Researcher: A lone methionine sits among the many acidic side chains of this site on acyl carrier protein from Thermosynechococcus vestitus.

The target is: MNQSEILEKVKAIVADQLSVDPEKVVPEASFAEDLNADSLDSVELIMALEEEFGVEIPDEEAEKLKTVQDVLDFINNKVAA

The starting antibody Fv, numbered sequentially along each chain, is: VH: EVQLLESGGGLVQPGGSLRLSCAASGFTISSKDMSWVRQAPGKGLEWVSAIERKNGDTYYADSVKGRFTISRDNSKNTLYLQMNSLRAEDTAVYYCAKAGYGLSYWGQGTLVTVSS VL: DIQMTQSPSSLSASVGDRVTITCRASQSIDEYLNWYQQKPGKAPKLLIYAAKLLKSGVPSRFSGSGSGTDFTLTISSLQPEDFATYYCQQRYDGLYWTFGQGTKVEIK

Predicted starting complex, target first:
């Protein structure tokens, strides 16, 4: 899975889970500040990412994912391993 | 591992009632939108009902509205479909599915046969 | 109410053939279109979501394209395990999820 495909999937998942325009889901966007995610949205978002990418995101790792870029970096690291 | 197991199907007369259950494991049922989808023998897929994860709002296809009720029991991690006033055209395999960007996990289905 | 129409209803093909299935929505659904594969006696399996994104674990010979009202599922080189019925499904209309009538792909 290449980085472009990962970005496209992350955009689809984030836009769906947070009910936002996919064009607003850019790498620098903050989930809380730019995409208005609350704590429940964050839990549901993490579960959707785990499901699609076949990865586990422990709570301590999930707390570090503040921006879309953080998610992309985490997913790239996990799927490359 | 996400698993969905339907039960409660069977043979019932027209006008009768059945309650279907869908036991979920590997996720908390209230964290996801959930859906029932049915398939009559030899026919295509028909969406039946859904329940919204956050507020529990329910949605129904016109063909079942007023007769079917979707619900969940979060303490048992189980989705339900109460089917009343059953008709011959309700004969189908009923699937429960975990929703998201698509219906990514499905149960194996339970057969409901409505026949006199 | 959004209606989804698939074409063809069935087709016959040989292993190695390129297969194309189309799906038309009665109104624009942007890219909120999914494709499913179903084999006899089994639950459907999600293949493609958001019109073109390949679900994890699905072979790369499957691809999706389109937006708005016209969508295509392509199998670049049909394999024996691909003989199945394929469904499109819109999710543009909230939790009202309409399926197409299905396309059965049979061995020639």
């Amino acid at each position: 899975m290449n980085q472009s495909e990962i970005l496209e999937k992350v955009k689809a998942i984030v836009a769906d889970q947070l009910s936002v325009d996919p064009e607003k889901v850019v790498p620098e966007a903050s989930f809380a500040e730019d995409l208005n995610a609350d704590s429940l949205d964050s839990v549901e978002l993490i579960m959707a990412l785990e499901e699609e990418f076949g990865v586990e995101i422990p709570d301590e790792e999930a707390e570090k994912l503040k921006t879309v870029q953080d998610v992309l970096d985490f997913i790239n690291n996990k799927v490359a391993a | 591992e996400v698993q969905l197991l339907e039960s409660g199907g069977g043979l019932v007369q027209p006008g009768g009632s059945l309650r279907l259950s869908c036991a979920a494991s590997g996720f908390t049922i209230s964290s996801k939108d959930m859906s029932w989808v049915r398939q009559a023998p030899g026919k295509g897929l028909e969406w039946v009902s859904a329940i919204e994860r956050k507020n529990g709002d329910t949605y129904y296809a016109d063909s079942v509205k007023g007769r079917f009720t979707i619900s969940r029991d979060n303490s048992k991690n189980t989705l339900y479909l109460q089917m009343n006033s059953l008709r011959a055209e309700d004969t189908a395999v009923y699937y429960c599915a975990k929703a998201g960007y698509g219906l990514s996990y499905w149960g194996q289905g339970t057969l409901v046969t409505v026949s006199s | 109410d959004i209606q989804m129409t698939q074409s063809p209803s069935s087709l016959s093909a040989s292993v190695g053939d390129r297969v194309t299935i189309t799906c038309r929505a009665s109104q624009s659904i942007d890219e909120y279109l999914n494709w499913y594969q179903q084999k006899p006696g089994k639950a459907p399996k999600l293949l493609i979501y958001a019109a073109k994104l390949l679900k994890s674990g699905v072979p790369s010979r499957f691809s999706g394209s389109g937006s708005g009202t016209d969508f295509t599922l392509t199998i670049s080189s049909l394999q024996p395990e691909d003989f199945a019925t394929y469904y499109c499904q819109q999710r543009y209309d909230g939790l009202y999820w309409t399926f197409g009538q299905g396309t059965k792909v049979e061995i020639k």

Modeller: Every structure and binding outcome here is a computer prediction, not a measurement.

Researcher: Heavy-chain Ser31 in CDR-H1 grazes target Glu44 and Met47, while heavy-chain Tyr105 in CDR-H3 rests on Glu51. Which way does binding move with S31D and Y105L?

Modeller: Predicted binding deteriorates, and no reliable pose emerges. Aspartate may repel Glu44, or leucine may replace the ring poorly; the pair cannot separate these effects.

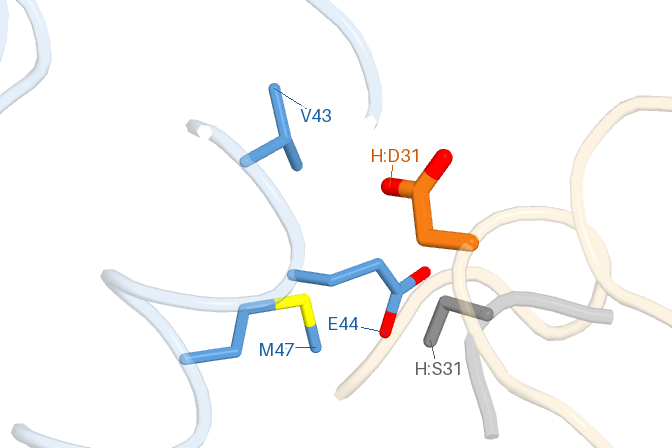
Heavy-chain S31D near Val43, Glu44 and Met47, with the old side chain gray, the new orange and target residues blue. Dashes in these pictures mark polar contacts in a single prediction; the description keeps to bonds found in a majority of the models.

Researcher: Light-chain Lys52 in CDR-L2 brushes target Glu8. Does K52Y gain or lose affinity?

Modeller: It loses predicted affinity, and its placement is uncertain. Even a loosely engaged positive charge probably helps on this acidic surface.

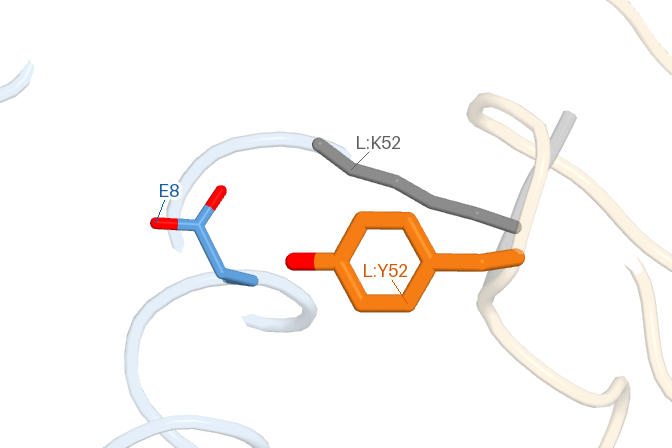
Light-chain K52Y beside target Glu8.

Researcher: Next door, light-chain Leu53 packs against target Glu8 and Lys9. What should L53I do?

Modeller: It is expected to diminish binding, with no dependable pose. Isoleucine branches nearer the backbone and may fit this helix less well.

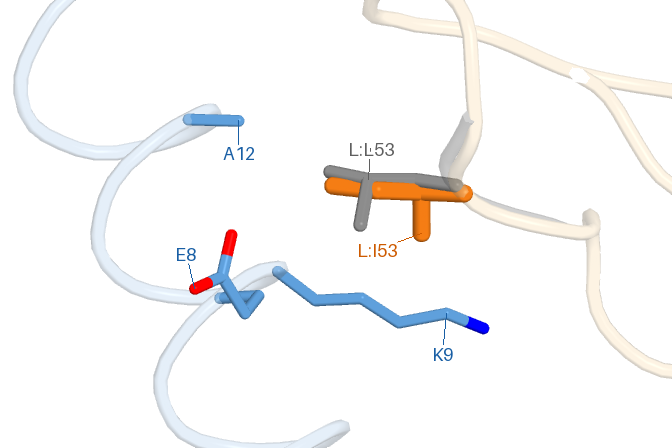
Light-chain L53I, overlaid on the earlier pose, near target Glu8, Lys9 and Ala12.

Researcher: Heavy-chain Lys32 in CDR-H1 skims target Gln17, Glu44, Met47, Ala48 and Glu51. How does binding shift with K32I?

Modeller: Modelled binding improves, making this the working design. Isoleucine packs against Glu44. On the heavy chain, Phe27 also reaches Met47, Tyr101 reaches Ala48, and Arg53 hydrogen-bonds to the Gln17 backbone. In this pose, snug packing seems to outweigh a charge without a firm partner.

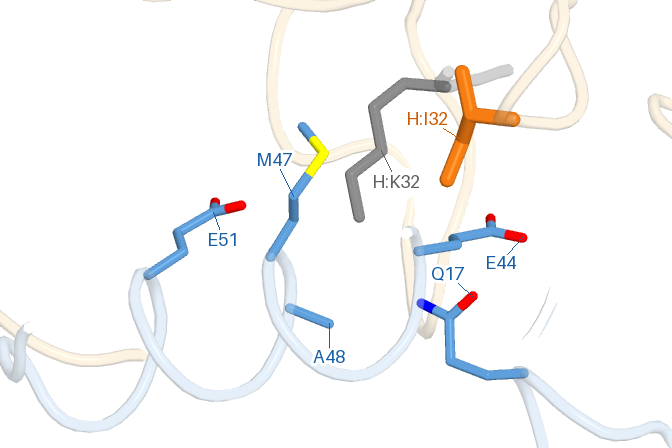
Heavy-chain K32I among target Gln17, Glu44, Met47, Ala48 and Glu51.

Researcher: Light-chain Leu54 and Ser56 make backbone hydrogen bonds to target Lys9 and Glu52 respectively, and the serine also packs there. What happens to affinity with L54F and S56D?

Modeller: Predicted affinity falls sharply, leaving no credible pose. Aspartate beside Glu52 could be repelled, and phenylalanine could crowd the loop.

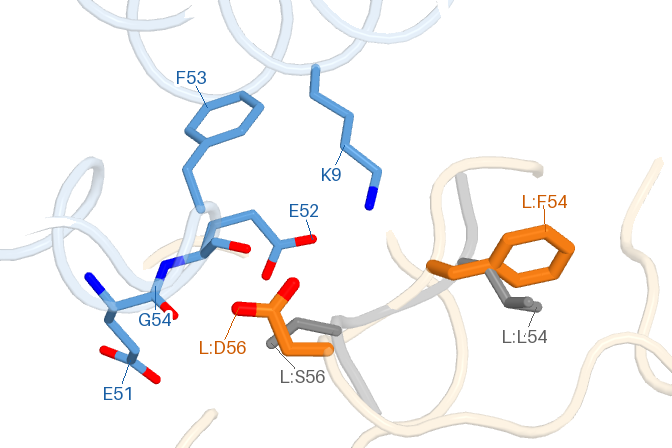
Light-chain S56D and L54F, overlaid on the earlier pose, near target Lys9 and Glu52.

Researcher: Heavy-chain Ser31 now lies lightly against target Leu40 and Glu44. What is the expected effect of S31T?

Modeller: Essentially none, so the working design keeps serine. Threonine packs against Val43, apparently too modest an addition to matter.

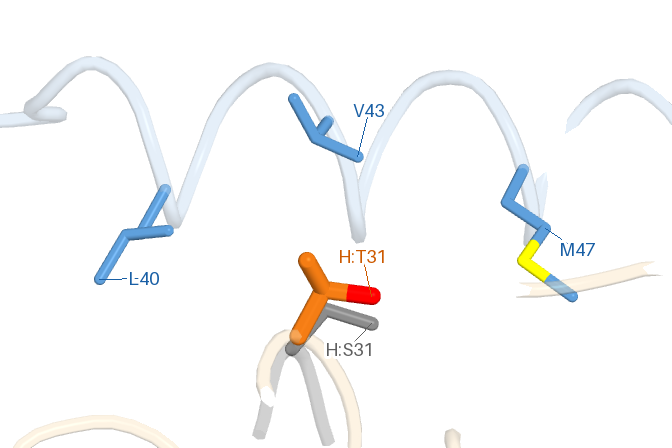
Heavy-chain S31T near target Leu40, Val43 and Met47.

Researcher: Heavy-chain Gly102 in CDR-H3 hardly meets target Asp16, and light-chain Ser56 still holds Glu52. Where do G102F and S56H take binding?

Modeller: Predicted binding improves, and both are carried forward. Histidine keeps serine's contacts and adds a hydrogen bond to the Glu52 backbone, while phenylalanine only grazes Asp16. Heavy-chain Ser31 gains a hydrogen bond to Glu44 as heavy-chain Arg53 loses its salt bridge there. The added bonds may help, but neither replacement is isolated.

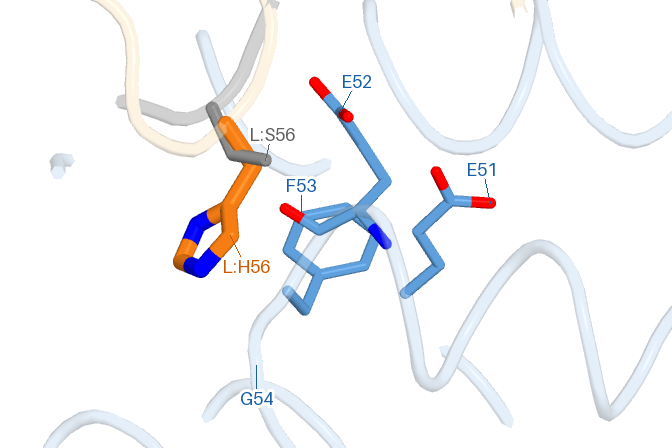
Light-chain S56H beside target Glu51, Glu52, Phe53 and Gly54.

Researcher: Heavy-chain Arg53 in CDR-H2 hydrogen-bonds to the backbone of target Asp16 and Gln17, and leans on Gln17. How does R53N compare in affinity?

Modeller: It loses affinity in the prediction. Asparagine makes only glancing contact with Ser19 and is probably too short to reach those backbone oxygens.

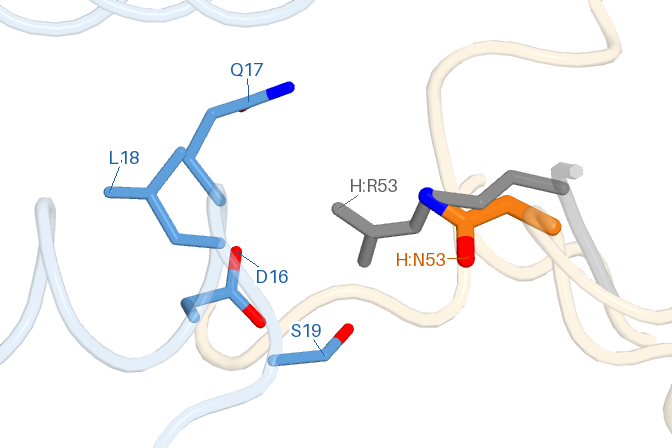
Heavy-chain R53N near target Asp16, Gln17, Leu18 and Ser19.

Researcher: Heavy-chain Gly26 in CDR-H1 and Gly100 in CDR-H3 just reach target Met47 and Asp16 respectively. What do you expect from G26I with G100R?

Modeller: Binding is expected to diminish greatly, and the pose is unresolved. Arginine could complement Asp16, but the loop may need glycine's small size or flexibility. Either replacement could be responsible.

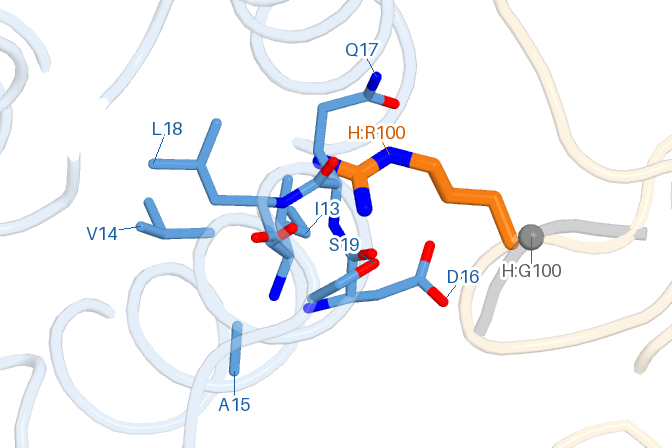
Heavy-chain G100R, overlaid on the earlier pose, near the target stretch from Ile13 to Ser19.

Researcher: Take that heavy-chain Gly26 by target Met47 alone. Does G26L move binding?

Modeller: Predicted binding is about unchanged, so glycine stays. Leucine finds no lasting partner. Heavy-chain Asp33 and Glu52 gain hydrogen bonds to target Ser19, while heavy-chain Tyr105 releases Glu51, perhaps an even trade. This tolerance of bulk casts suspicion on G100R in the previous variant, though leucine is not isoleucine.

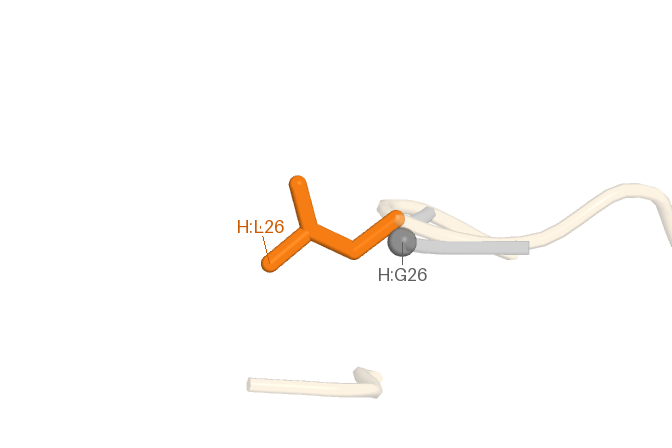
Heavy-chain G26L, with the old binder overlaid on the new pose and no target residue close enough to draw.

Researcher: Heavy-chain Ser31 packs against and hydrogen-bonds to target Glu44, while heavy-chain Asn55 in CDR-H2 has no regular partner. Is affinity gained or lost with S31R and N55G?

Modeller: Predicted affinity is gained, and both join the working design. The pose shifts: arginine forms salt bridges with Asp38 and Asp41 and lies against Leu40, while glycine stays unengaged. Heavy-chain Lys98 pairs with Asp16, and contacts with Glu51 are lost. A long cation reaching two carboxylates is a plausible explanation, though N55G may contribute.

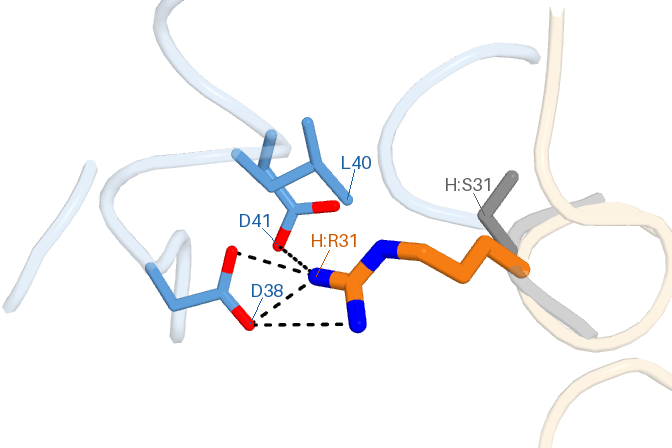
Heavy-chain S31R near target Asp38, Leu40 and Asp41, with the old binder overlaid on the new pose.

Researcher: Light-chain Tyr32 in CDR-L1 packs against target Pro22 and hydrogen-bonds to Glu23; light-chain Lys55 forms a salt bridge with Glu52. What should Y32K with K55Y do?

Modeller: They are expected to diminish binding. The new lysine merely brushes Asp16, while the new tyrosine packs and hydrogen-bonds at Glu51. The pose moves, and heavy-chain Arg31 loses both salt bridges. Those lost charge pairs, along with the one at Glu52, probably outweigh the gains.

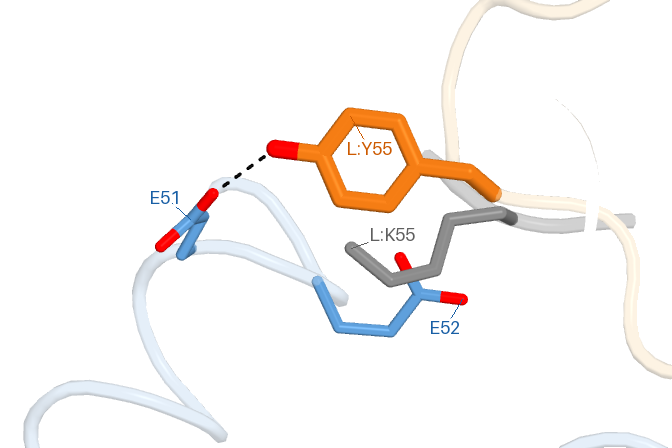
Light-chain K55Y beside target Glu51 and Glu52.

Researcher: Heavy-chain Tyr101 covers target Ala12, Ala15, Asp16 and Pro22, and its backbone hydrogen-bonds to Asp16. In which direction does Y101P send binding?

Modeller: Downward, in the model. Proline packs only against Asp16, the pose shifts, and heavy-chain Lys98 loses its salt bridge there. Proline lacks both the broad ring and a backbone NH, which likely explains the decline.

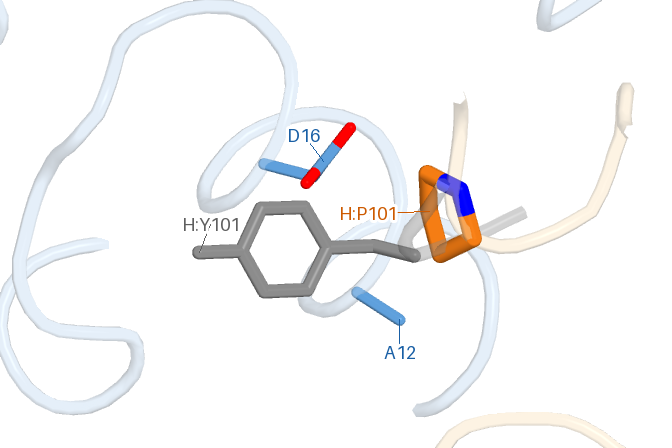
Heavy-chain Y101P near target Ala12 and Asp16, with the old binder overlaid on the new pose.

Researcher: Heavy-chain Ile32 now only skims target Asp16. How does affinity respond to I32K?

Modeller: Predicted affinity rises, so lysine returns to the working design. In a shifted pose, it forms a salt bridge with Glu44, packs against Gln17 and hydrogen-bonds to that residue's backbone. Heavy-chain Phe102 also settles against Asp16. The intervening replacements apparently give lysine firm partners it initially lacked.

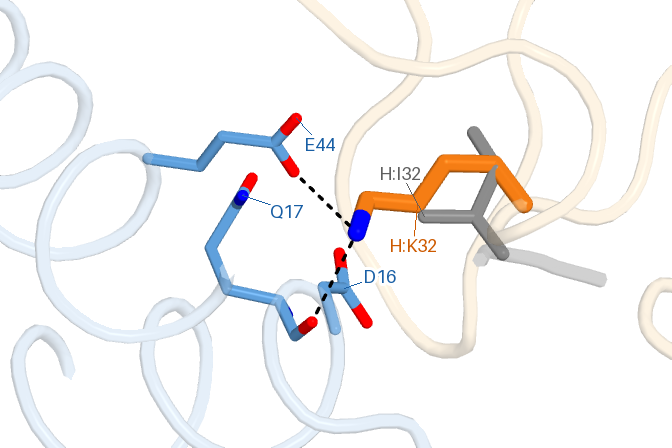
Heavy-chain I32K among target Asp16, Gln17 and Glu44.

Researcher: Light-chain Tyr49, a framework residue, packs against target Lys9, Ala12 and Glu52, and hydrogen-bonds to Glu52. What is expected of Y49K?

Modeller: A large loss of predicted binding, with no trustworthy pose. Lysine probably cannot replace the ring's packing, and Lys9 may repel it.

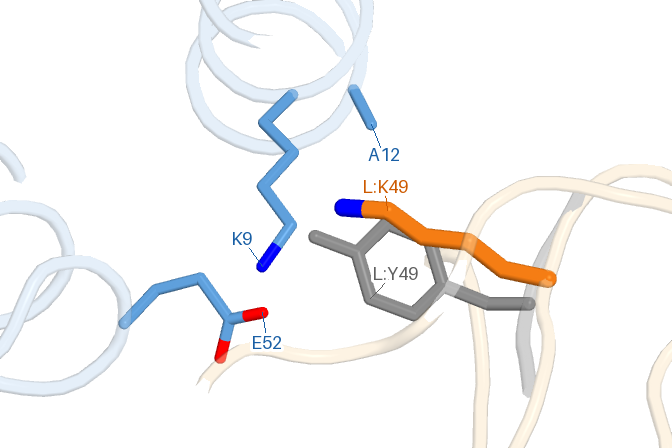
Light-chain Y49K, overlaid on the earlier pose, near target Lys9, Ala12 and Glu52.

Researcher: Which design is best overall?

Modeller: The one retaining heavy-chain S31R, N55G and G102F plus light-chain S56H, with heavy-chain Lys32 restored. Its predicted binding is far better than the start's, and its interface is confidently modelled.

Its sequence is: VH: EVQLLESGGGLVQPGGSLRLSCAASGFTISRKDMSWVRQAPGKGLEWVSAIERKGGDTYYADSVKGRFTISRDNSKNTLYLQMNSLRAEDTAVYYCAKAGYFLSYWGQGTLVTVSS VL: DIQMTQSPSSLSASVGDRVTITCRASQSIDEYLNWYQQKPGKAPKLLIYAAKLLKHGVPSRFSGSGSGTDFTLTISSLQPEDFATYYCQQRYDGLYWTFGQGTKVEIK

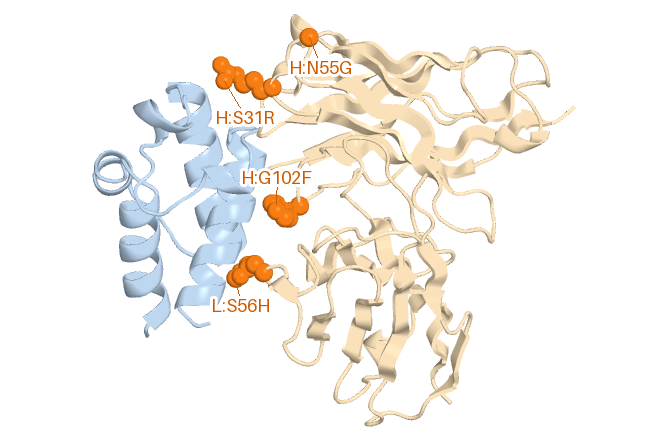
The final complex, with the target pale blue, the binder pale orange and side chains differing from the start as orange spheres.

Researcher: What does this target want from a binder?

Modeller: The predictions favor long cations with partners in reach: heavy-chain Arg31 at target Asp38 and Asp41, heavy-chain Lys32 at Glu44, and light-chain Lys52 and Lys55 at Glu8 and Glu52. Heavy-chain Arg53 supplies hydrogen bonds, ultimately to Ser19.

They also favor rings. Heavy-chain Tyr101 and Phe102 cover the patch from Ala12 to Pro22, while their backbone bonds to Asp16. On the light chain, Tyr49 and His56 hold Glu52, and Leu53 fits against Glu8 and Lys9.

They argue against proline at heavy-chain 101, shortening heavy-chain Arg53, branching light-chain Leu53 differently, or trading light-chain Tyr49 for a charge. Less certainly, since these come in pairs, they discourage aspartates facing the target's glutamates and bulk at heavy-chain Gly100.